# Designing a minibinder against a symmetrical bis(5'-nucleosyl)-tetraphosphatase

The target was a symmetrical bis(5'-nucleosyl)-tetraphosphatase from Bacillota, a type of enzyme that cleaves diadenosine tetraphosphate.

Target sequence: MVYMNINEIEEKLSQVLKPGRYRHSQGVAYTAANMAAVFDQDTEKAFRAGMLHDCAKGYSLKEQEGFCRTYGICLDDILPDSPQLMHSALAPHIAEEFYQEKDPDILSAIECHTTGKPGMKPLEQIIFIADYIEPNRKMIPGLPAVRRLAFQDLDLCTRTILKNTIEYLESQGQKIGHETIETYEYYQT

The starting design was an 86-residue minibinder: MKEETKKLLKKQFKNYAKEYARETGERKYVSKFIDKFVDNWFEENYGDAEEVPDYAEQAARDDYADFLELGDFGDFSEEDFEDDDD

The predicted pose of the binder on its target:
């Protein structure tokens, strides 16, 4: 089994992802690594998970559907309302097959990165938060406060992001997927 | 059904662009740009298919938001950003 080092992952991702998505992935990777250092987590794992979290976004939706069939991924609970969750469901399979990533902590973090999940481990929270706060994100109300909180308290930061996300989606009249609601309810307490 | 979905999305995105311009005084997204994004998106994902999955409408909205956020405009020229009503 061949281990793929960080430089090889970066090179392959740069060829698969569009430039803006690649920059976003770098932003998540570096943010996650710095958060990991603060919270005594493995910084290389955090960097690798950040780089890989959107690895399925290099493929068209038709290709993603094909991968779902190949990997046996059932999308009944996600579609038709939340097609953006296809890439996170695929990400651990793509990371394993095309990036030689076998670490279950990394695979779990990238699988739940979009909505989180009830009872996230620290690495999972770090990737979820880093995705929201990485430096390339356009400024929105409340982001500076969330960025400060991200380096202080993982649970409180997670709760704040979930509250902000739900409030934003409601303000836009958009449906909120049940995965996001379940995560939010867990972190309310 | 694909063409109906495309027409709906173009109308929605143009309405969003009108509100953005009214509120900010800036024009970022013109009709020509929006039409090109929607046409390219459906060609890339579904090609010549006449029907699309039930989730295609929401997926296109999600990807349009990503497209605007990430700024991956490589397939667009300066003419694509010009106002058609000049």
């Amino acid at each position: 089994m061949v281990y793929m080092n960080i430089n090889e992952i970066e090179e392959k991702l740069s060829q698969v992802l569009k430039p803006g998505r690649y920059r976003h992935s770098q932003g998540v990777a570096y943010t996650a690594a710095n958060m990991a250092a603060v919270f005594d987590q493995d910084t290389e794992k955090a960097f690798r998970a950040g780089m890989l979290h959107d690895c399925a976004k290099g493929y068209s939706l038709k290709e993603q559907e094909g991968f779902c069939r190949t990997y046996g991924i059932c999308l009944d609970d996600i579609l038709p309302d939340s097609p953006q969750l296809m890439h996170s469901a695929l990400a651990p399979h793509i990371a394993e097959e095309f990036y030689q990533e076998k670490d279950p902590d990394i695979l779990s973090a990238i699988e739940c990165h979009t909505t989180g999940k009830p009872g996230m481990k620290p690495l999972e929270q770090i990737i979820f938060i880093a995705d929201y706060i990485e430096p390339n994100r356009k400024m929105i109300p409340g982001l500076p406060a969330v960025r400060r909180l991200a380096f202080q308290d993982l649970d409180l930061c997670t709760r704040t992001i979930l509250k902000n996300t739900i409030e934003y989606l409601e303000s836009q009249g958009q449906k909120i997927g049940h995965e996001t609601i379940e995560t939010y309810e867990y972190y309310q307490t | 059904m694909k063409e109906e979905t495309k027409k709906l999305l173009k109308k929605q995105f143009k309405n969003y662009a009108k509100e953005y311009a009214r509120e900010t005084g800036e024009r970022k997204y013109v009709s020509k740009f929006i039409d090109k994004f929607v046409d390219n998106w459906f060609e890339e994902n579904y090609g010549d298919a006449e029907e699309v999955p039930d989730y295609a409408e929401q997926a296109a909205r999600d990807d349009y938001a990503d497209f605007l956020e990430l700024g991956d405009f490589g397939d667009f020229s300066e003419e694509d950003f010009e106002d058609d009503d000049d």

The site on the target included a helical stretch carrying G20, R21 and H24, a largely nonpolar patch around L61 and P83 bordered by K57 and E65, and a loop bearing R137 and K138. Each variant was built from the best design so far, called the template, and compared with it. All structures and outcomes described here were computed, and none was measured in the laboratory.

## The binder's third helix and the loop beyond it

Introduced together into the template, A59D and D72K produced a large loss in predicted binding. The binder's A59 had rested against the target's P83, while its D72 had hydrogen-bonded to the backbone of the target's G20. The variant could not be placed reliably on the target. A carboxylate pressed against proline and a lysine brought near the target's R21 could both be unfavorable, but their effects were not separated.

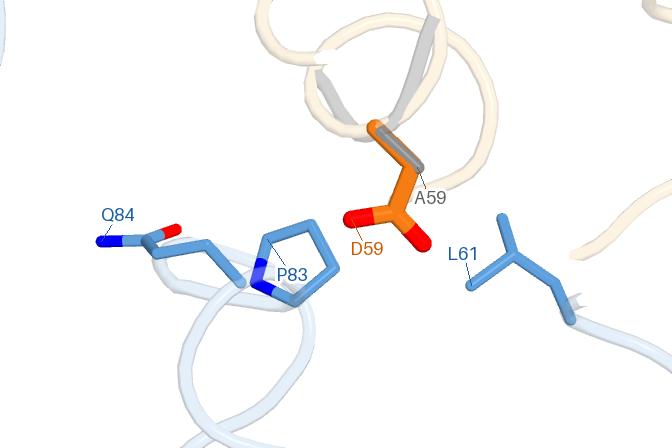
A59D near the target's L61, P83 and Q84, with the variant laid onto the template's pose, the old side chain in gray, the new one in orange and target residues in blue. Here and below, any dashes link polar atoms that lie close in one sampled model; the text follows the consensus of the predictions, so the two can differ.

The E69Q variant roughly kept its predicted affinity. Glutamate had lain against the target's K138 and hydrogen-bonded to its backbone, whereas glutamine left a bond between the two main chains. Elsewhere, the binder's E44 gained a salt bridge to the target's K18, and its L70 lost contact with the target's G20. A negative charge at position 69 appeared dispensable in this template.

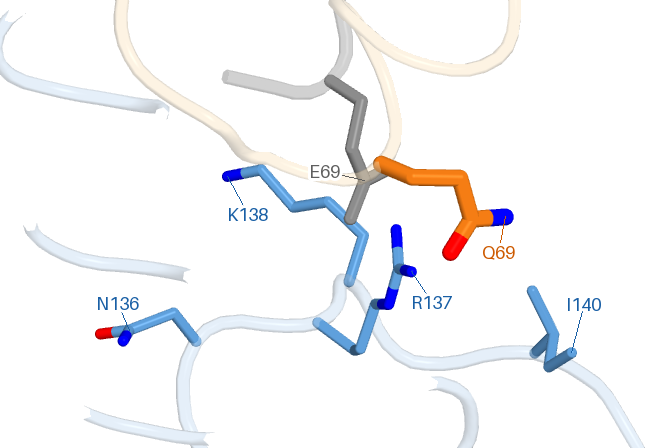
E69Q beside the target's N136, R137 and K138.

With Q58Y in place, modelled binding stayed about level. Tyrosine leaned on the target's P83, as glutamine had done in the third helix. The binder's Y46 also reached the target's L61 and E65, and its D72 bonded to the backbone of the target's R21, yet these additions brought no clear benefit. The template was retained.

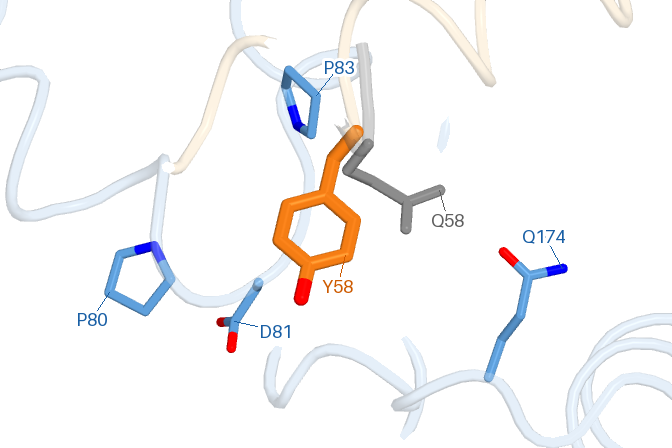
Q58Y near the target's P80, D81 and P83.

## Around the target's L61 and the R137 loop

The form carrying N45W and Y55L was predicted to perform far worse than the template. N45, in the binder's second helix, had touched the target's L61 and hydrogen-bonded to its backbone. Y55, in the third helix, had bonded to the target's E65 and nestled among L79, P80, P83 and M86. No dependable pose emerged for the variant. Tryptophan may have been too bulky, and leucine lacks tyrosine's ring and hydroxyl, but either substitution could have caused the loss.

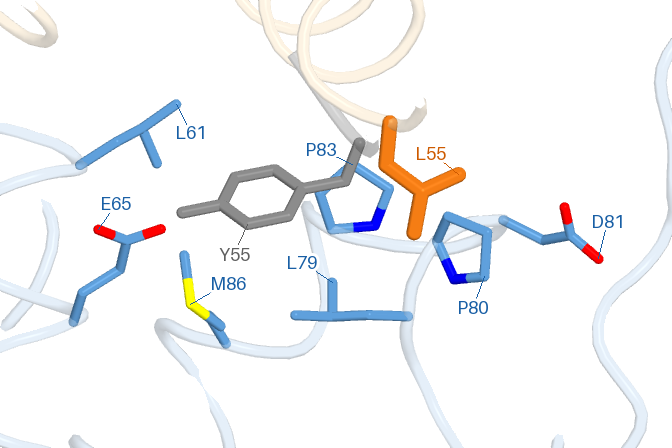
Y55L, laid onto the template's pose, among the target's L61, E65, L79, P80, P83 and M86.

With N45E and L70Y in place, the binder appeared to underperform the template in the model. Glutamate preserved the bond to the backbone of the target's L61 and also touched S60. Tyrosine kept leucine's contacts with the target's G20, R21 and H24 and added a hydrogen bond to R137. The salt bridge from the binder's E44 to the target's K18 also reappeared, so the contacts did not explain the decline.

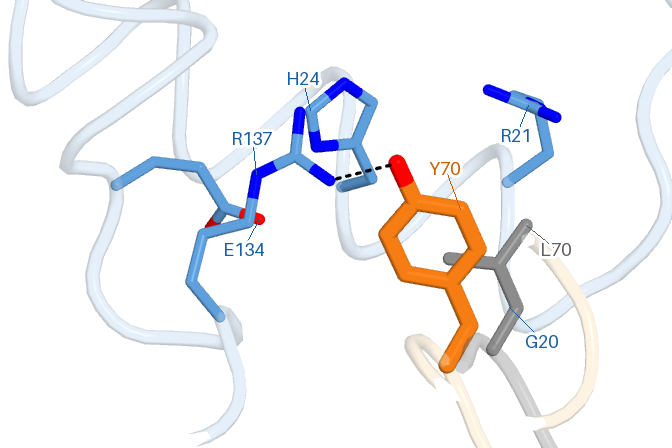
L70Y beside the target's G20, R21, H24 and R137.

Introduced alone, N45R produced a large loss in computed binding. Where asparagine had fitted against the target's L61 and its backbone, the arginine variant had no trustworthy pose. A long, positive side chain may have been hard to accommodate next to the target's K62. Together with the earlier variants, this suggested a preference for a compact polar residue.

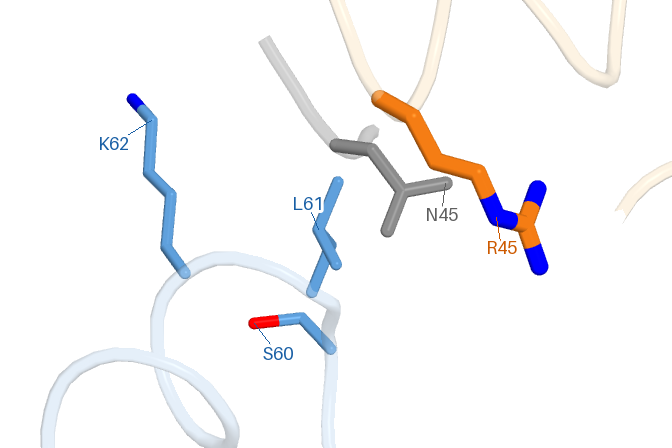
N45R near the target's S60, L61 and K62.

The Y55R variant lost much of its predicted affinity. Arginine formed a salt bridge with the target's E65 and still touched L79, but gave up tyrosine's contacts with P80, P83 and M86. The binder's D63 also lost its salt bridge to the target's K57, although Y46 reached the target's L61. The new ion pair was apparently a poor exchange for an aromatic ring fitted against prolines and methionine.

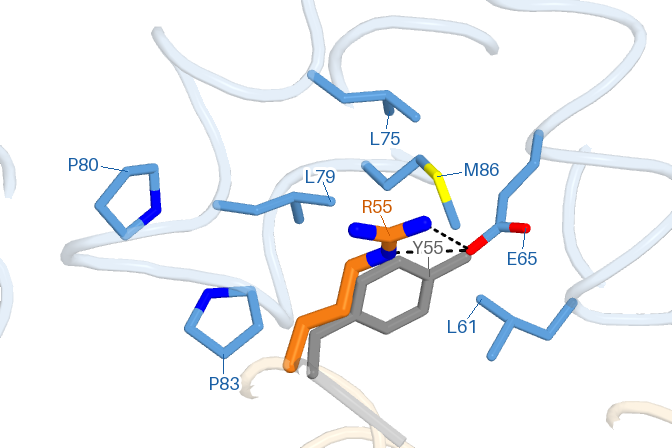
Y55R among the target's E65, L79, P80, P83 and M86.

With E69D in place, predicted binding stayed essentially level. The shorter aspartate kept the hydrogen bond to the backbone of the target's K138, but lay against R137 instead and formed a salt bridge with it. The binder's E44 again paired with the target's K18. Position 69 thus seemed to accept either acid or an amide, and the starting design remained the template.

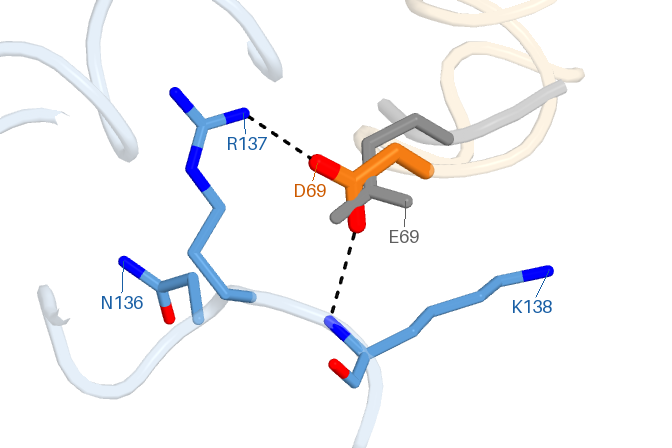
E69D beside the target's N136, R137 and K138.

## Away from the contact surface

The A17L form was predicted to perform better than the template, and replaced it. Neither alanine nor leucine at this position in the first helix made steady contact with the target. The binder's E44 paired with the target's K18, but that bridge had also appeared in variants that did not improve. The larger hydrophobic side chain may have steadied the binder's own fold, although the interface contacts could not establish this.

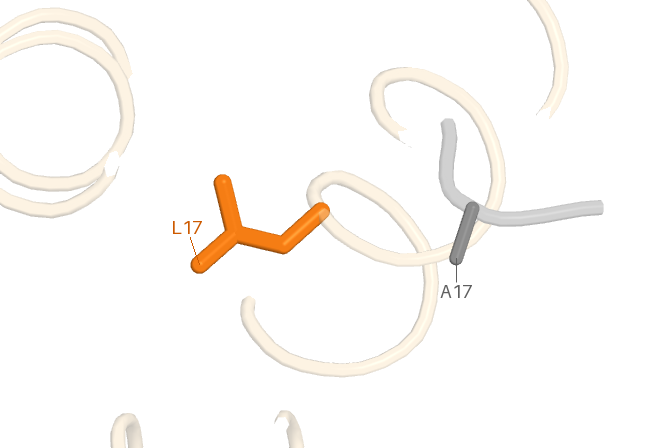
A17L, with the old binder laid onto the new pose and no target residue close enough to be drawn.

With Y16V and G74D added, the binder appeared in the model to outbind the A17L template, and both substitutions were carried forward. Position 16 lay in the first helix and position 74 in the loop after the third. Neither held a steady contact with the target before or after. An altered fold, a less flexible loop or added negative charge facing a basic site might have helped, but neither substitution was tried alone.

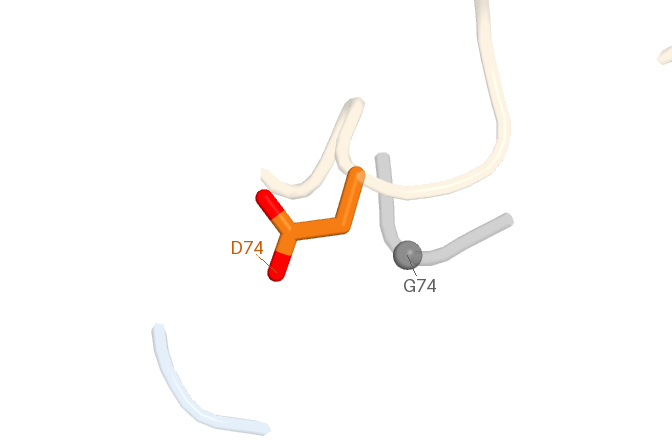
G74D, with no target residue close enough to be drawn.

## Across the L61 patch and its charged borders

Introduced into this new template, W41Y produced a large loss in predicted binding. Tryptophan in the second helix had lain against the target's L61, which tyrosine only grazed. The binder's N45 also stopped packing against that leucine, and its L70 drew away from the target's G20 and R21. The broad indole ring probably helped seat the whole binder in a way that a smaller ring could not.

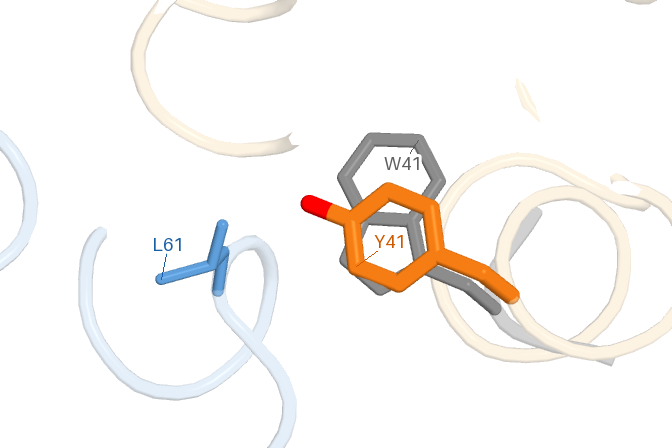
W41Y beside the target's L61.

The variant combining D63E and E69K lost predicted affinity. Position 63 was by now only marginally in contact, with either acid. E69 had formed a salt bridge with the target's R137 and bonded to the backbone of K138, whereas lysine merely brushed that loop. The binder gained links from T24 to the target's Q172 and from E26 to its K138, but lost others, including W41 against the target's L61 and D48 with its K62. Repulsion between lysine and the basic loop was plausible, though not isolated from D63E.

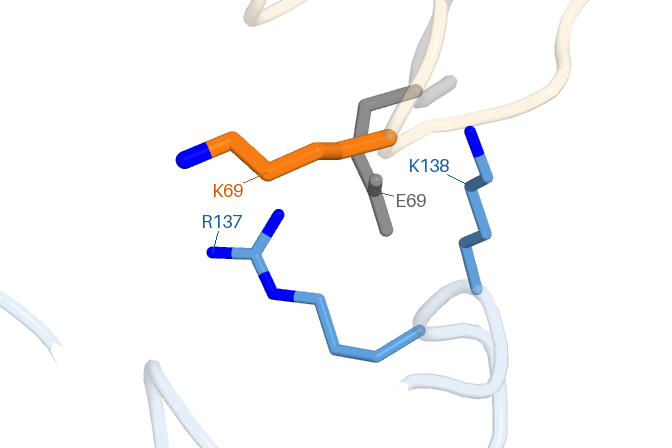
E69K near the target's R137 and K138.

With N45E and D66S in place, modelled binding fell sharply. Glutamate again kept the bond to the backbone of the target's L61. D66, in the third helix, had formed salt bridges with the target's R21 and K57, while serine offered only a hydrogen bond to R21. The binder's W41 and D48 also lost their partners. Removing an acid from between basic residues was probably costly, but N45E, present in an earlier weaker variant, may have contributed.

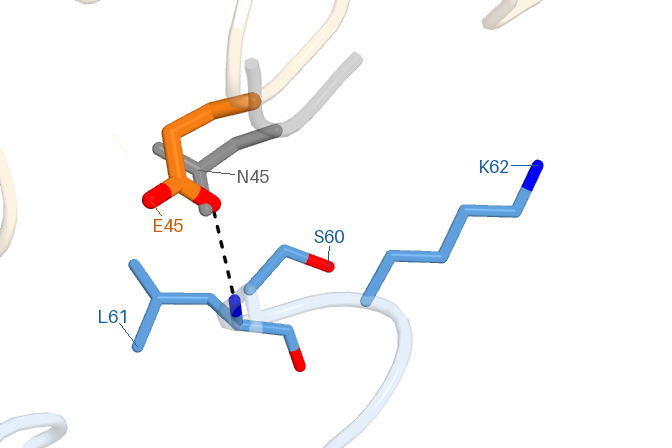
N45E beside the target's S60, L61 and K62.

The form carrying D63E and D72G was predicted to perform far worse than the template. Glutamate at position 63 made no lasting contact. Glycine gave up D72's contact with the target's P19 and its hydrogen bond to the backbone of G20, and the binder's neighboring E69 and L70 shifted their contacts. D72 may have secured this end of the third helix, although it was never changed alone.

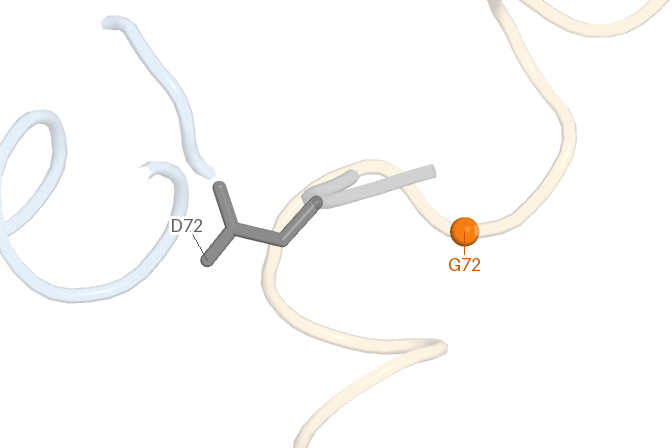
D72G, with the old binder laid onto the new pose and no target residue close enough to be drawn.

With D54L in place, the binder appeared to match the template in predicted binding. Aspartate, in the loop before the third helix, had only skimmed the target's P80, and leucine made no steady contact. The added hydrophobic surface apparently found no partner, and the substitution was not kept.

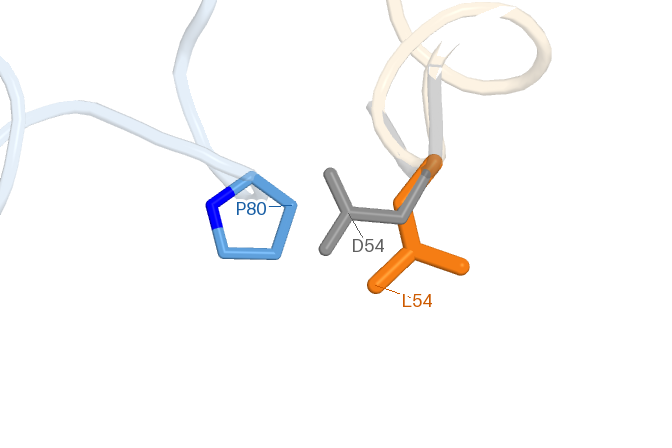
D54L near the target's P80.

## What the target favors

The best design carried Y16V, A17L and G74D, and was predicted to bind far better than the starting design, with a confidently modelled interface.

Final sequence: MKEETKKLLKKQFKNVLKEYARETGERKYVSKFIDKFVDNWFEENYGDAEEVPDYAEQAARDDYADFLELGDFDDFSEEDFEDDDD

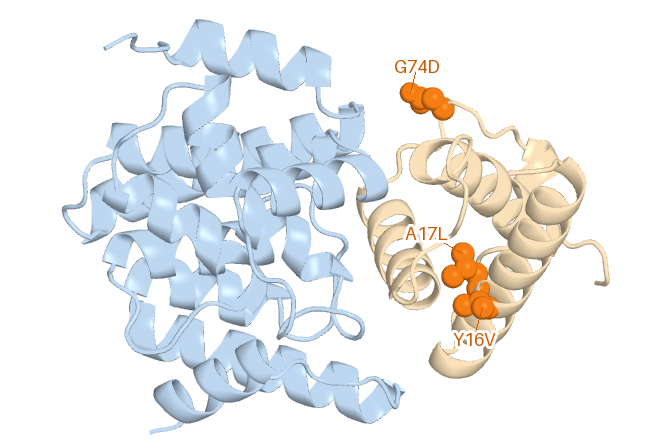
The final complex, with the target in pale blue, the binder in pale orange and the side chains that differ from the start as orange spheres.

The predictions favored a large aromatic at binder position 41, a compact asparagine at 45 against the target's L61, and a tyrosine at 55 that both bonded to the target's E65 and covered its P80, P83 and M86. Single substitutions supported these preferences. Evidence from paired changes, which was less certain, favored keeping the small A59 against the target's P83, L70 against its G20–H24 stretch, D66 between its R21 and K57, and D72 at the backbone of its G20.

Binder positions 54 and 58 tolerated the replacements tried, and 69 accepted an acid or an amide. The predictions argued against shrinking the aromatic anchors, placing arginine at 45 or 55 and, more tentatively, bringing lysine toward the target's basic residues. Extra contacts alone did not guarantee improvement, and the predicted gains all came from positions that did not steadily touch the target.